The target was a four helix bundle protein from Cytophagales, with this sequence: MAKVTKFEDLKCWQLARKLTCEIFRMSREGELAKDFDTKSQFKRAGLSIMNNIAEGFGRYSNKDFLKFLDYSVASCLEVKSMSYVLLDVEYFSRDRIENLQSQTEETKATILALIKYLRNK

Its site combined a largely nonpolar face of the C-terminal helix with residues near the N-terminus, bordered by charged side chains. Design began from a 75-residue minibinder: LAEFFDLKNPRMAKILLEVLPEFFVFAEEDEDEEEFREIRSTLEQFPPSIKAKYASVINAMLERINEFLRRRALQ

Structure prediction before any mutation:
């Protein structure tokens, strides 16, 4: 099993990166591509998930790492929250939004698992 | 660890299986017996259908955990 020596090794970061790539792909599609303010916020929320994991990993203390992981969880909630509006205004199909929500929940679960591990140290 | 994953969902179960090696490495580095027991408990909570589908991966992890715990008990 591979050692975790850098943030790129973390599964939660890898999933956050894949989620962010999907958010960026969606931001180039259809009506969302033309809604500059909305796509800017959507892309920023995705980037926040992965970047807070990376920044927290670089901290010396578990307490600081936990704080940044909490920010990543909050950004997952932001993505999910925005996804409901994207569905309601029909920017994307139900299937596409449900897949985004599943990816977001999967990413969040891996972050929460890491939070639990760090709290027990 | 299982509390954050809906293990009835095969995608979530697979993701948990992909994440557990990270915690295994953490437990090895820290010689953290409690963490190995947590991983073992988590593996045991998978539904029978998931245990059957991923038996090779799950049994390999269990064998390594049980070997570590056996060696630790002898020290």
């Amino acid at each position: 099993m591979a050692k975790v020596t850098k943030f790129e090794d973390l599964k939660c970061w890898q999933l956050a990166r894949k989620l962010t790539c999907e958010i960026f792909r969606m931001s180039r599609e259809g009506e969302l591509a033309k809604d500059f303010d909305t796509k800017s916020q959507f892309k920023r929320a995705g980037l926040s998930i992965m970047n807070n994991i990376a920044e927290g990993f670089g901290r010396y203390s578990n307490k600081d790492f936990l704080k940044f992981l909490d920010y990543s969880v909050a950004s997952c909630l932001e993505v999910k929250s925005m996804s409901y509006v994207l569905l309601d205004v029909e920017y994307f199909s139900r299937d596409r939004i449900e897949n985004l929500q599943s990816q977001t929940e999967e990413t969040k679960a891996t972050i929460l698992a890491l939070i639990k591990y760090l709290r027990n140290k | 660890l299982a509390e954050f994953f809906d293990l009835k969902n095969p995608r979530m179960a697979k993701i948990l299986l992909e994440v557990l090696p990270e915690f295994f490495v953490f437990a090895e580095e820290d010689e953290d017996e409690e963490e190995f027991r947590e991983i073992r408990s988590t593996l045991e909570q998978f539904p029978p259908s998931i245990k059957a589908k991923y038996a090779s991966v799950i049994n390999a992890m269990l064998e390594r955990i049980n070997e570590f715990l056996r060696r630790r008990a002898l020290q």

None of these binders was made or tested, so every structure and binding effect is a prediction. Each candidate was built from the current lead, initially the starting design, and compared with it. Mutations were carried forward only when a candidate became the lead.

The first candidate combined Phe4Ala, Arg11Gln and Glu35Asp. Phe4, in the binder's opening loop, had rested on target Ala109, Leu112, Ala113 and Lys116. Arg11 in helix 1 had paired with target Glu106, and Glu35 in helix 2 had touched target Tyr117. After these mutations, the binder was predicted to bind far more loosely. Asp35 gained polar contacts, but Gln11 lost the salt bridge and Ala4 reached only target Ala109 and Leu112, probably leaving nonpolar surface uncovered.

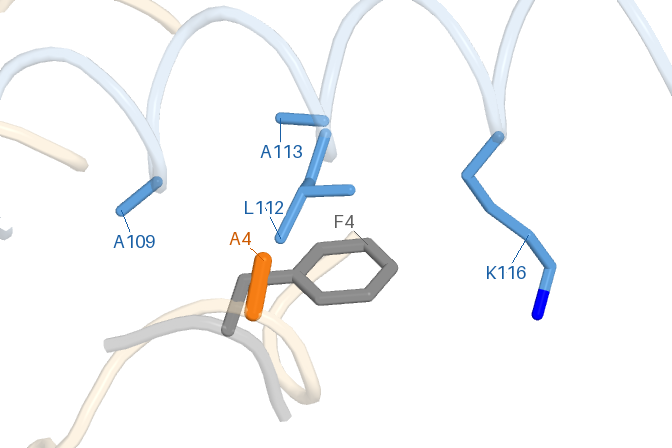
Phe4Ala, with the old side chain gray, the new one orange, and target Ala109, Leu112, Ala113 and Lys116 blue. Throughout, dashed lines are the polar contacts of just the one model drawn; the text goes by what most predictions agree on, which may be fewer bonds.

Next came Glu3Ser, Arg11Tyr and Phe24Arg. Glu3 and Arg11 had formed salt bridges with target Lys116 and Glu106, while Phe24 had touched target Met1. The substitutions greatly reduced predicted affinity. The binder could not be placed reliably, so no contacts explained the result, although removing both charge pairs may have contributed.

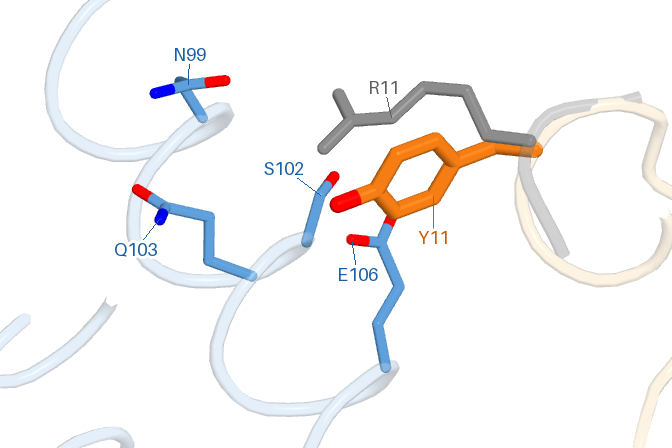
Arg11Tyr, laid onto the earlier pose, near target Gln103 and Glu106.

Phe24Ile, Phe26His and Arg64Tyr followed. Phe26, in helix 1, had lain against target Val4 and Tyr117. Phe24 had touched target Met1, which Arg64 in helix 3 only grazed. This variant showed much weaker modelled binding. Ile24 and Tyr64 made no lasting contact and His26 merely brushed target Lys121, suggesting a costly loss of nonpolar packing.

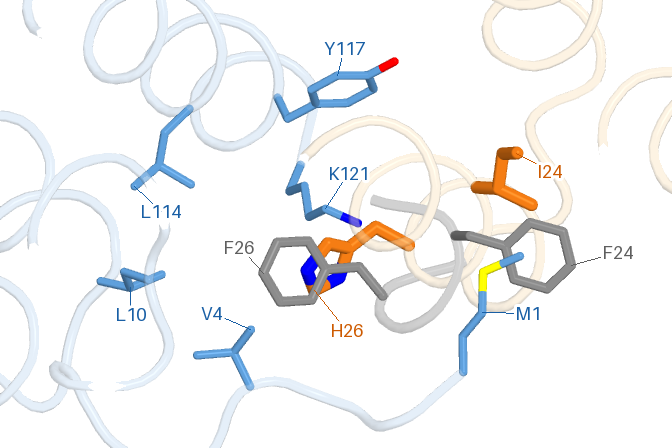
Phe26His and Phe24Ile near target Met1, Val4, Tyr117 and Lys121.

Asp30Gln alone changed a helix 1 residue that had hydrogen-bonded to target Tyr117 and paired with target Lys121. The variant was predicted to be a weaker binder than the current lead. Gln30 kept neither interaction, so the negative charge probably mattered: an amide cannot form a salt bridge.

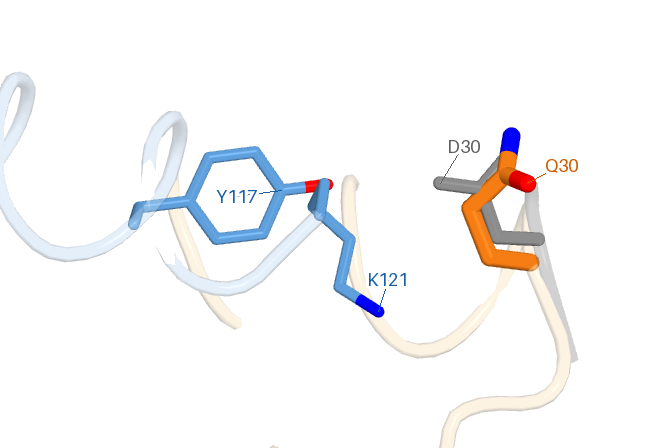
Asp30Gln beside target Tyr117 and Lys121.

Val25Gly removed a helix 1 side chain that had touched target Met1 and Lys3. After this mutation, the binder was expected to bind more tightly, and it became the current lead. Gly25 made no persistent contact, leaving the gain unexplained. Perhaps valine had crowded the target's N-terminal loop.

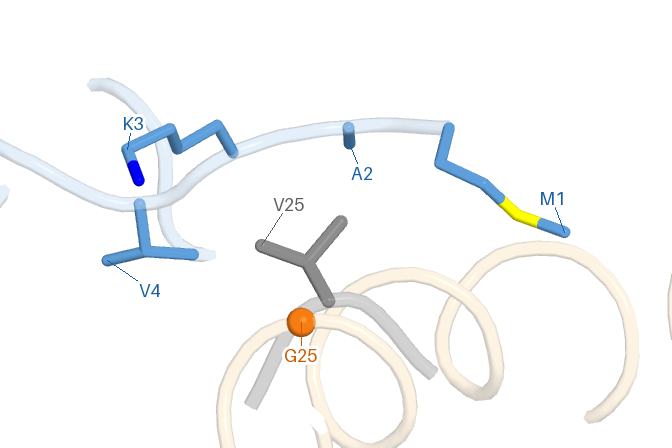
Val25Gly beside target Met1, Ala2, Lys3 and Val4.

With Gly25 in place, Phe26Leu, Asp32Glu and Met61Leu were tried together. The old residues had contacted, respectively, the target's Val4 and Tyr117, its Lys121, and its Met1. The substitutions sharply lowered computed affinity. Leu26 kept target Tyr117 but lost Val4, while Glu32 and Leu61 had no stable partners. Any of these losses could have contributed.

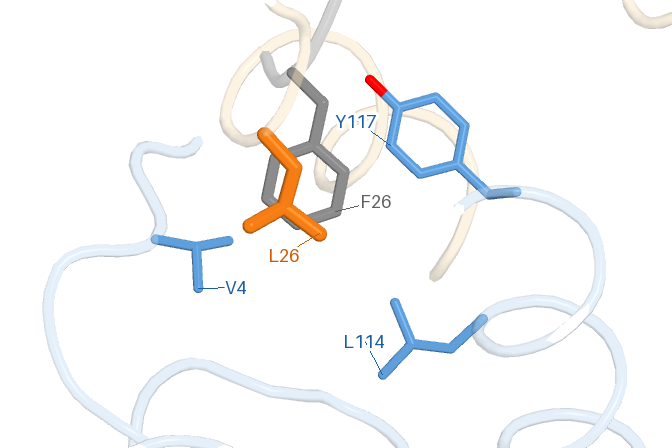
Phe26Leu near target Val4, Leu114 and Tyr117.

Phe26His by itself replaced the ring spanning target Val4 and Tyr117. This variant showed greatly reduced predicted binding. His26 hydrogen-bonded to Tyr117 but lost Val4, and binder Asp30 lost its own bond to that tyrosine. A polar ring seemed a poor substitute for a nonpolar group touching both parts of the site.

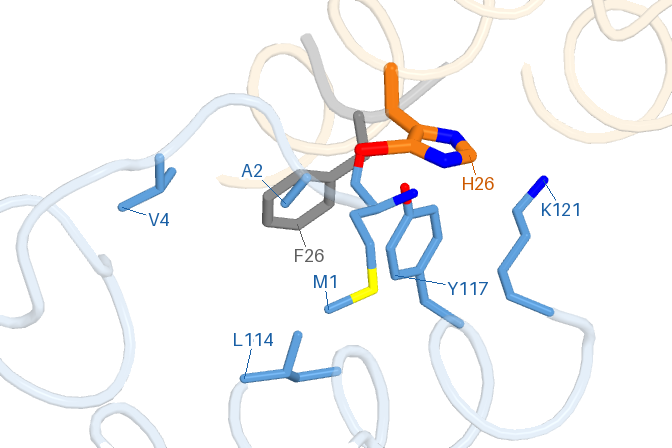
Phe26His near target Val4, Leu114 and Tyr117.

Phe4Met exchanged the loop ring lying over target Ala109, Leu112, Ala113 and Lys116. The variant was modelled as a far weaker binder than the current lead. Met4 lost Ala109 while keeping the others. Hydrophobicity alone was apparently insufficient, perhaps because a flat, rigid ring covered this surface better than a flexible chain.

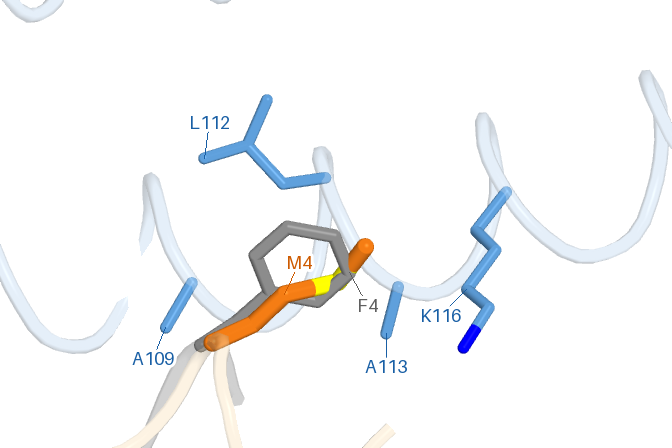
Phe4Met against target Ala109, Leu112, Ala113 and Lys116.

Another candidate carried Glu18Leu, Asp30Pro and Arg64Ala. Glu18 had paired with target Lys11, Asp30 had engaged target Tyr117 and Lys121, and Arg64 had touched target Met1. After these changes, much looser binding was predicted. No dependable pose emerged to show why. Both acids were gone, however, and proline can disrupt a helix.

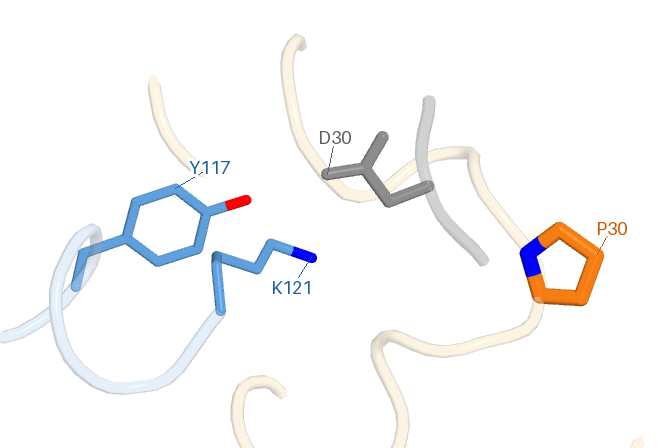
Asp30Pro, laid onto the earlier pose, beside target Tyr117 and Lys121.

Phe5Tyr, Glu22Tyr and Arg64Met came next. Phe5 had covered target Ala109, Thr110 and Ala113, and Arg64 had touched target Met1. Glu22, in helix 1, had nestled against target Val4, Leu10 and Lys11, hydrogen-bonding to the lysine's backbone. The substitutions greatly reduced expected affinity. The binder's placement was uncertain, so crowding by either tyrosine remained only a guess.

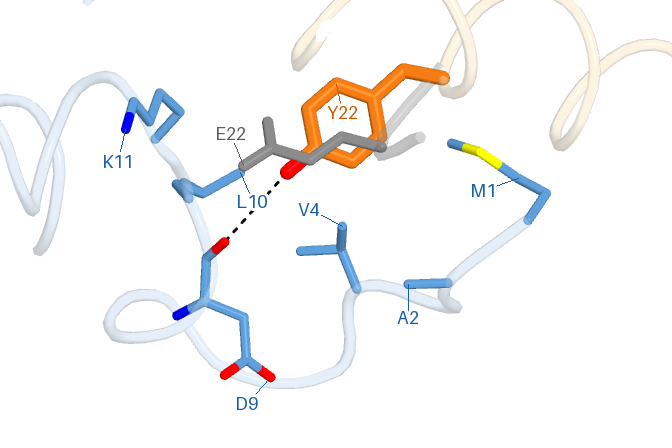
Glu22Tyr near target Val4, Asp9, Leu10 and Lys11.

Phe4Tyr, Pro21Ser and Glu35Asn were then combined. Phe4 had covered the patch around target Leu112, Pro21 had skimmed target Met1 and Ala2, and Glu35 had touched target Tyr117. This variant showed greatly improved predicted binding and became the current lead. Tyr4 preserved the ring's contacts, and Ser21 made no lasting ones. Asn35 stayed against target Tyr117 and added hydrogen bonds to its backbone and to target Asn120. Binder Ala27 also bonded to Tyr117 through its own backbone. These bonds plausibly helped, though no mutation was isolated.

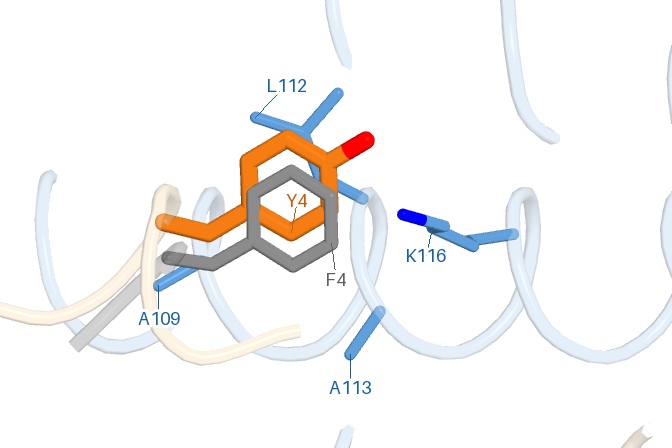
Phe4Tyr against target Ala109, Leu112, Ala113 and Lys116.

That lead received Glu3Pro, Glu22Arg and Asp30Asn. Glu3 and Asp30 had paired with target Lys116 and Lys121, while Glu22 had contacted target Leu10 and the Lys11 backbone. The variant was computed to be a much weaker binder. Its contacts could not be established, but trading acids for neutral or positive residues probably suited this lysine-rich site poorly.

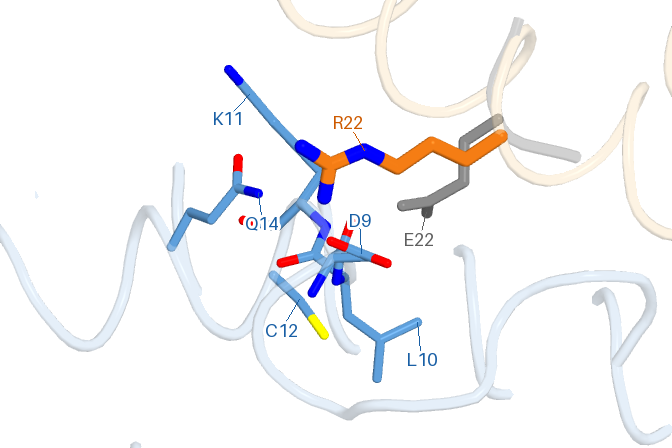
Glu22Arg, laid onto the earlier pose, near target Asp9, Leu10 and Lys11.

Leu1Phe, Glu18Asp and Phe26Met followed. Leu1 had touched target Ala113 and Lys116, Glu18 had paired with target Lys11, and Phe26 had spanned target Val4 and Tyr117. After these mutations, the binder was predicted to bind more tightly, and it became the current lead. All those contacts survived, and Phe1 also reached Tyr117. That extra packing may have helped, although the credit could not be divided. Unlike leucine or histidine, methionine at position 26 still reached target Val4.

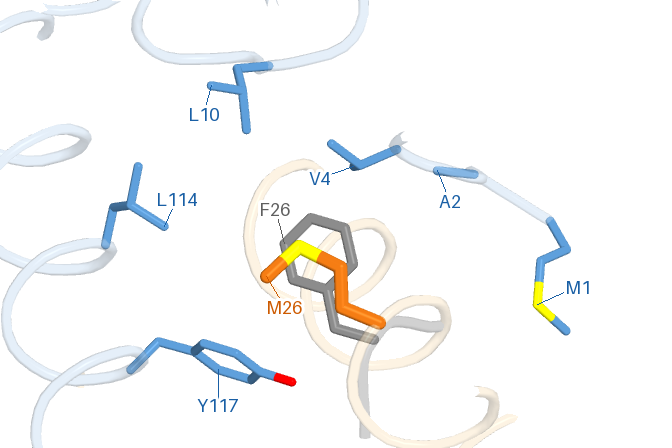
Phe26Met near target Val4, Leu114 and Tyr117.

Ile15Ala, Glu34Leu and Glu38Asp were made on this background. Ile15 had touched target Leu15 and Glu106. In helix 2, Glu34 had touched target Asn120, and Glu38 had both leaned on and paired with target Lys116. The substitutions reduced predicted affinity. Leu34 kept its contact, but Ala15 lost target Leu15 and Asp38 retained only the salt bridge. The shorter side chains probably gave up more than new contacts elsewhere restored.

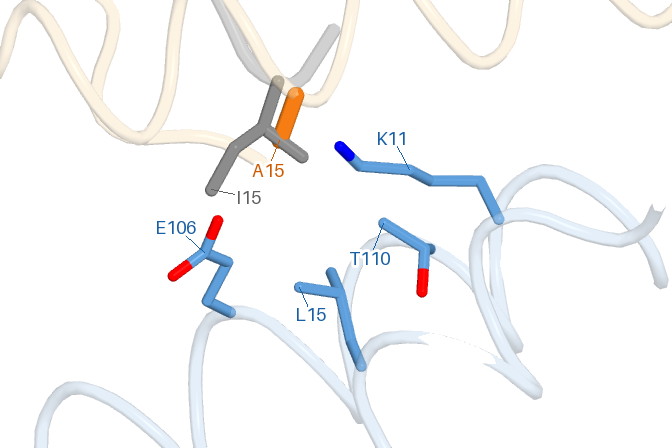
Ile15Ala near target Lys11, Leu15, Glu106 and Thr110.

Phe1Leu and Tyr4Phe, both returns to starting residues, were joined by Met26Pro. The two rings had lain along the target's C-terminal helix, and Met26 had touched target Val4 and Tyr117. This variant showed far weaker computed binding. Phe4 kept its position's contacts, but Leu1 lost Tyr117 and Pro26 only grazed target Lys3. Proline was the likeliest cause, since it lost both partners and may have distorted helix 1.

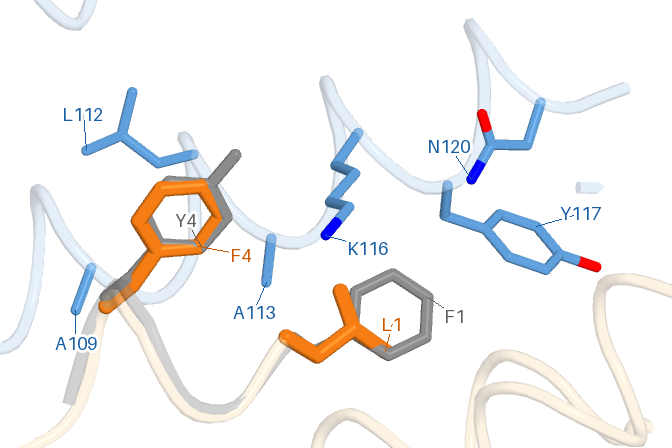
Tyr4Phe and Phe1Leu near target Leu112, Ala113, Lys116 and Tyr117.

Asp18Gln, Glu22Gln and Arg64Lys were also tried. Asp18 had paired with target Lys11, Glu22 had contacted target Val4, Leu10 and the Lys11 backbone, and Arg64 had brushed target Met1. In predicted binding, the variant was about level with the current lead, which was kept. Gln18 hydrogen-bonded to Lys11, Gln22 added a bond to the target's Asp9 backbone, and Lys64 had no regular partner. The new bonds may have offset the lost salt bridge.

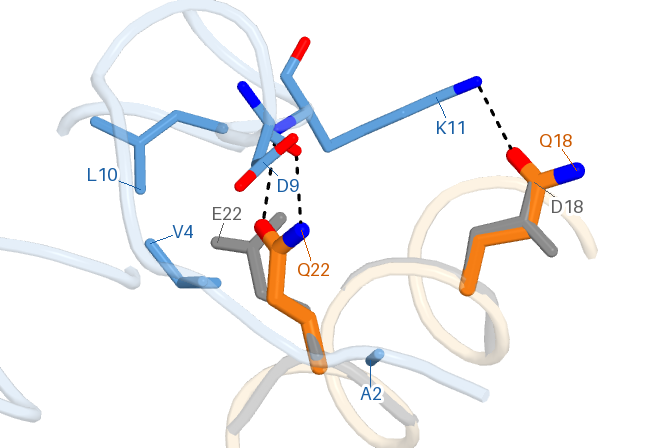
Glu22Gln and Asp18Gln near target Val4, Asp9, Leu10 and Lys11.

Asp18Glu, again with Glu22Gln and Arg64Lys, altered the same residues facing the target's N-terminal region. After these mutations, the binder was expected to bind much as before, and the lead stood. Glu18 kept the salt bridge to target Lys11, and Gln22 again bonded to the target backbone. Together, the two candidates suggested that charge at position 18 mattered little in this setting.

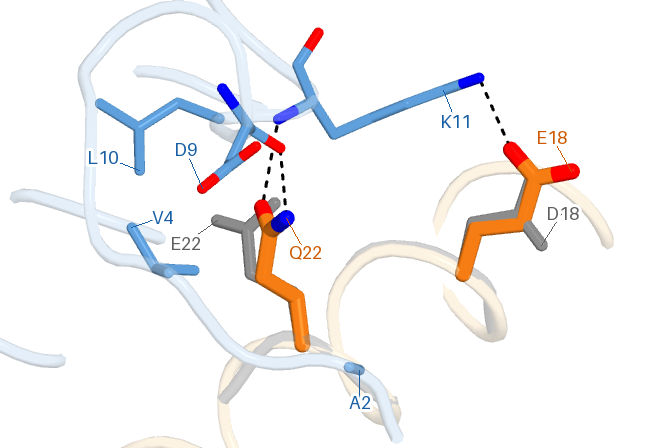
Glu22Gln and Asp18Glu near target Val4, Asp9, Leu10 and Lys11.

The best design overall carried Leu1Phe, Phe4Tyr, Glu18Asp, Pro21Ser, Val25Gly, Phe26Met and Glu35Asn. It had a confidently modelled interface and was predicted to bind far better than the start: FAEYFDLKNPRMAKILLDVLSEFFGMAEEDEDEENFREIRSTLEQFPPSIKAKYASVINAMLERINEFLRRRALQ

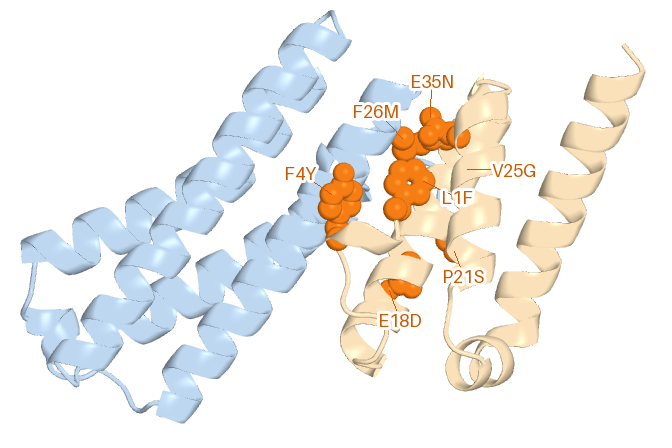
The final complex, with the target pale blue, the binder pale orange, and side chains differing from the start as orange spheres.

The predictions favored a nonpolar core on the target's C-terminal helix, supplied by aromatic residues at binder positions 1, 4, 5 and 23. Of these, only position 4 was varied alone, and there a ring clearly beat methionine. Position 26 was best served by a nonpolar side chain reaching both target Val4 and Tyr117, as phenylalanine and methionine did. Beside it, glycine was preferred to valine at position 25.

Around that core, the predictions favored acids facing target lysines, most clearly Asp30 opposite Lys121, with weaker evidence for Glu3 and Glu38 opposite Lys116. Combined mutations also supported binder Ile15 for packing and Asn35 for hydrogen bonding, while positions 18 and 22 accepted either an acid or glutamine. The changes to avoid were histidine at 26, loss of the ring at 4 and glutamine at 30, along with, less certainly, leucine at 26, proline at 26 or 30, and tyrosine or arginine at 22.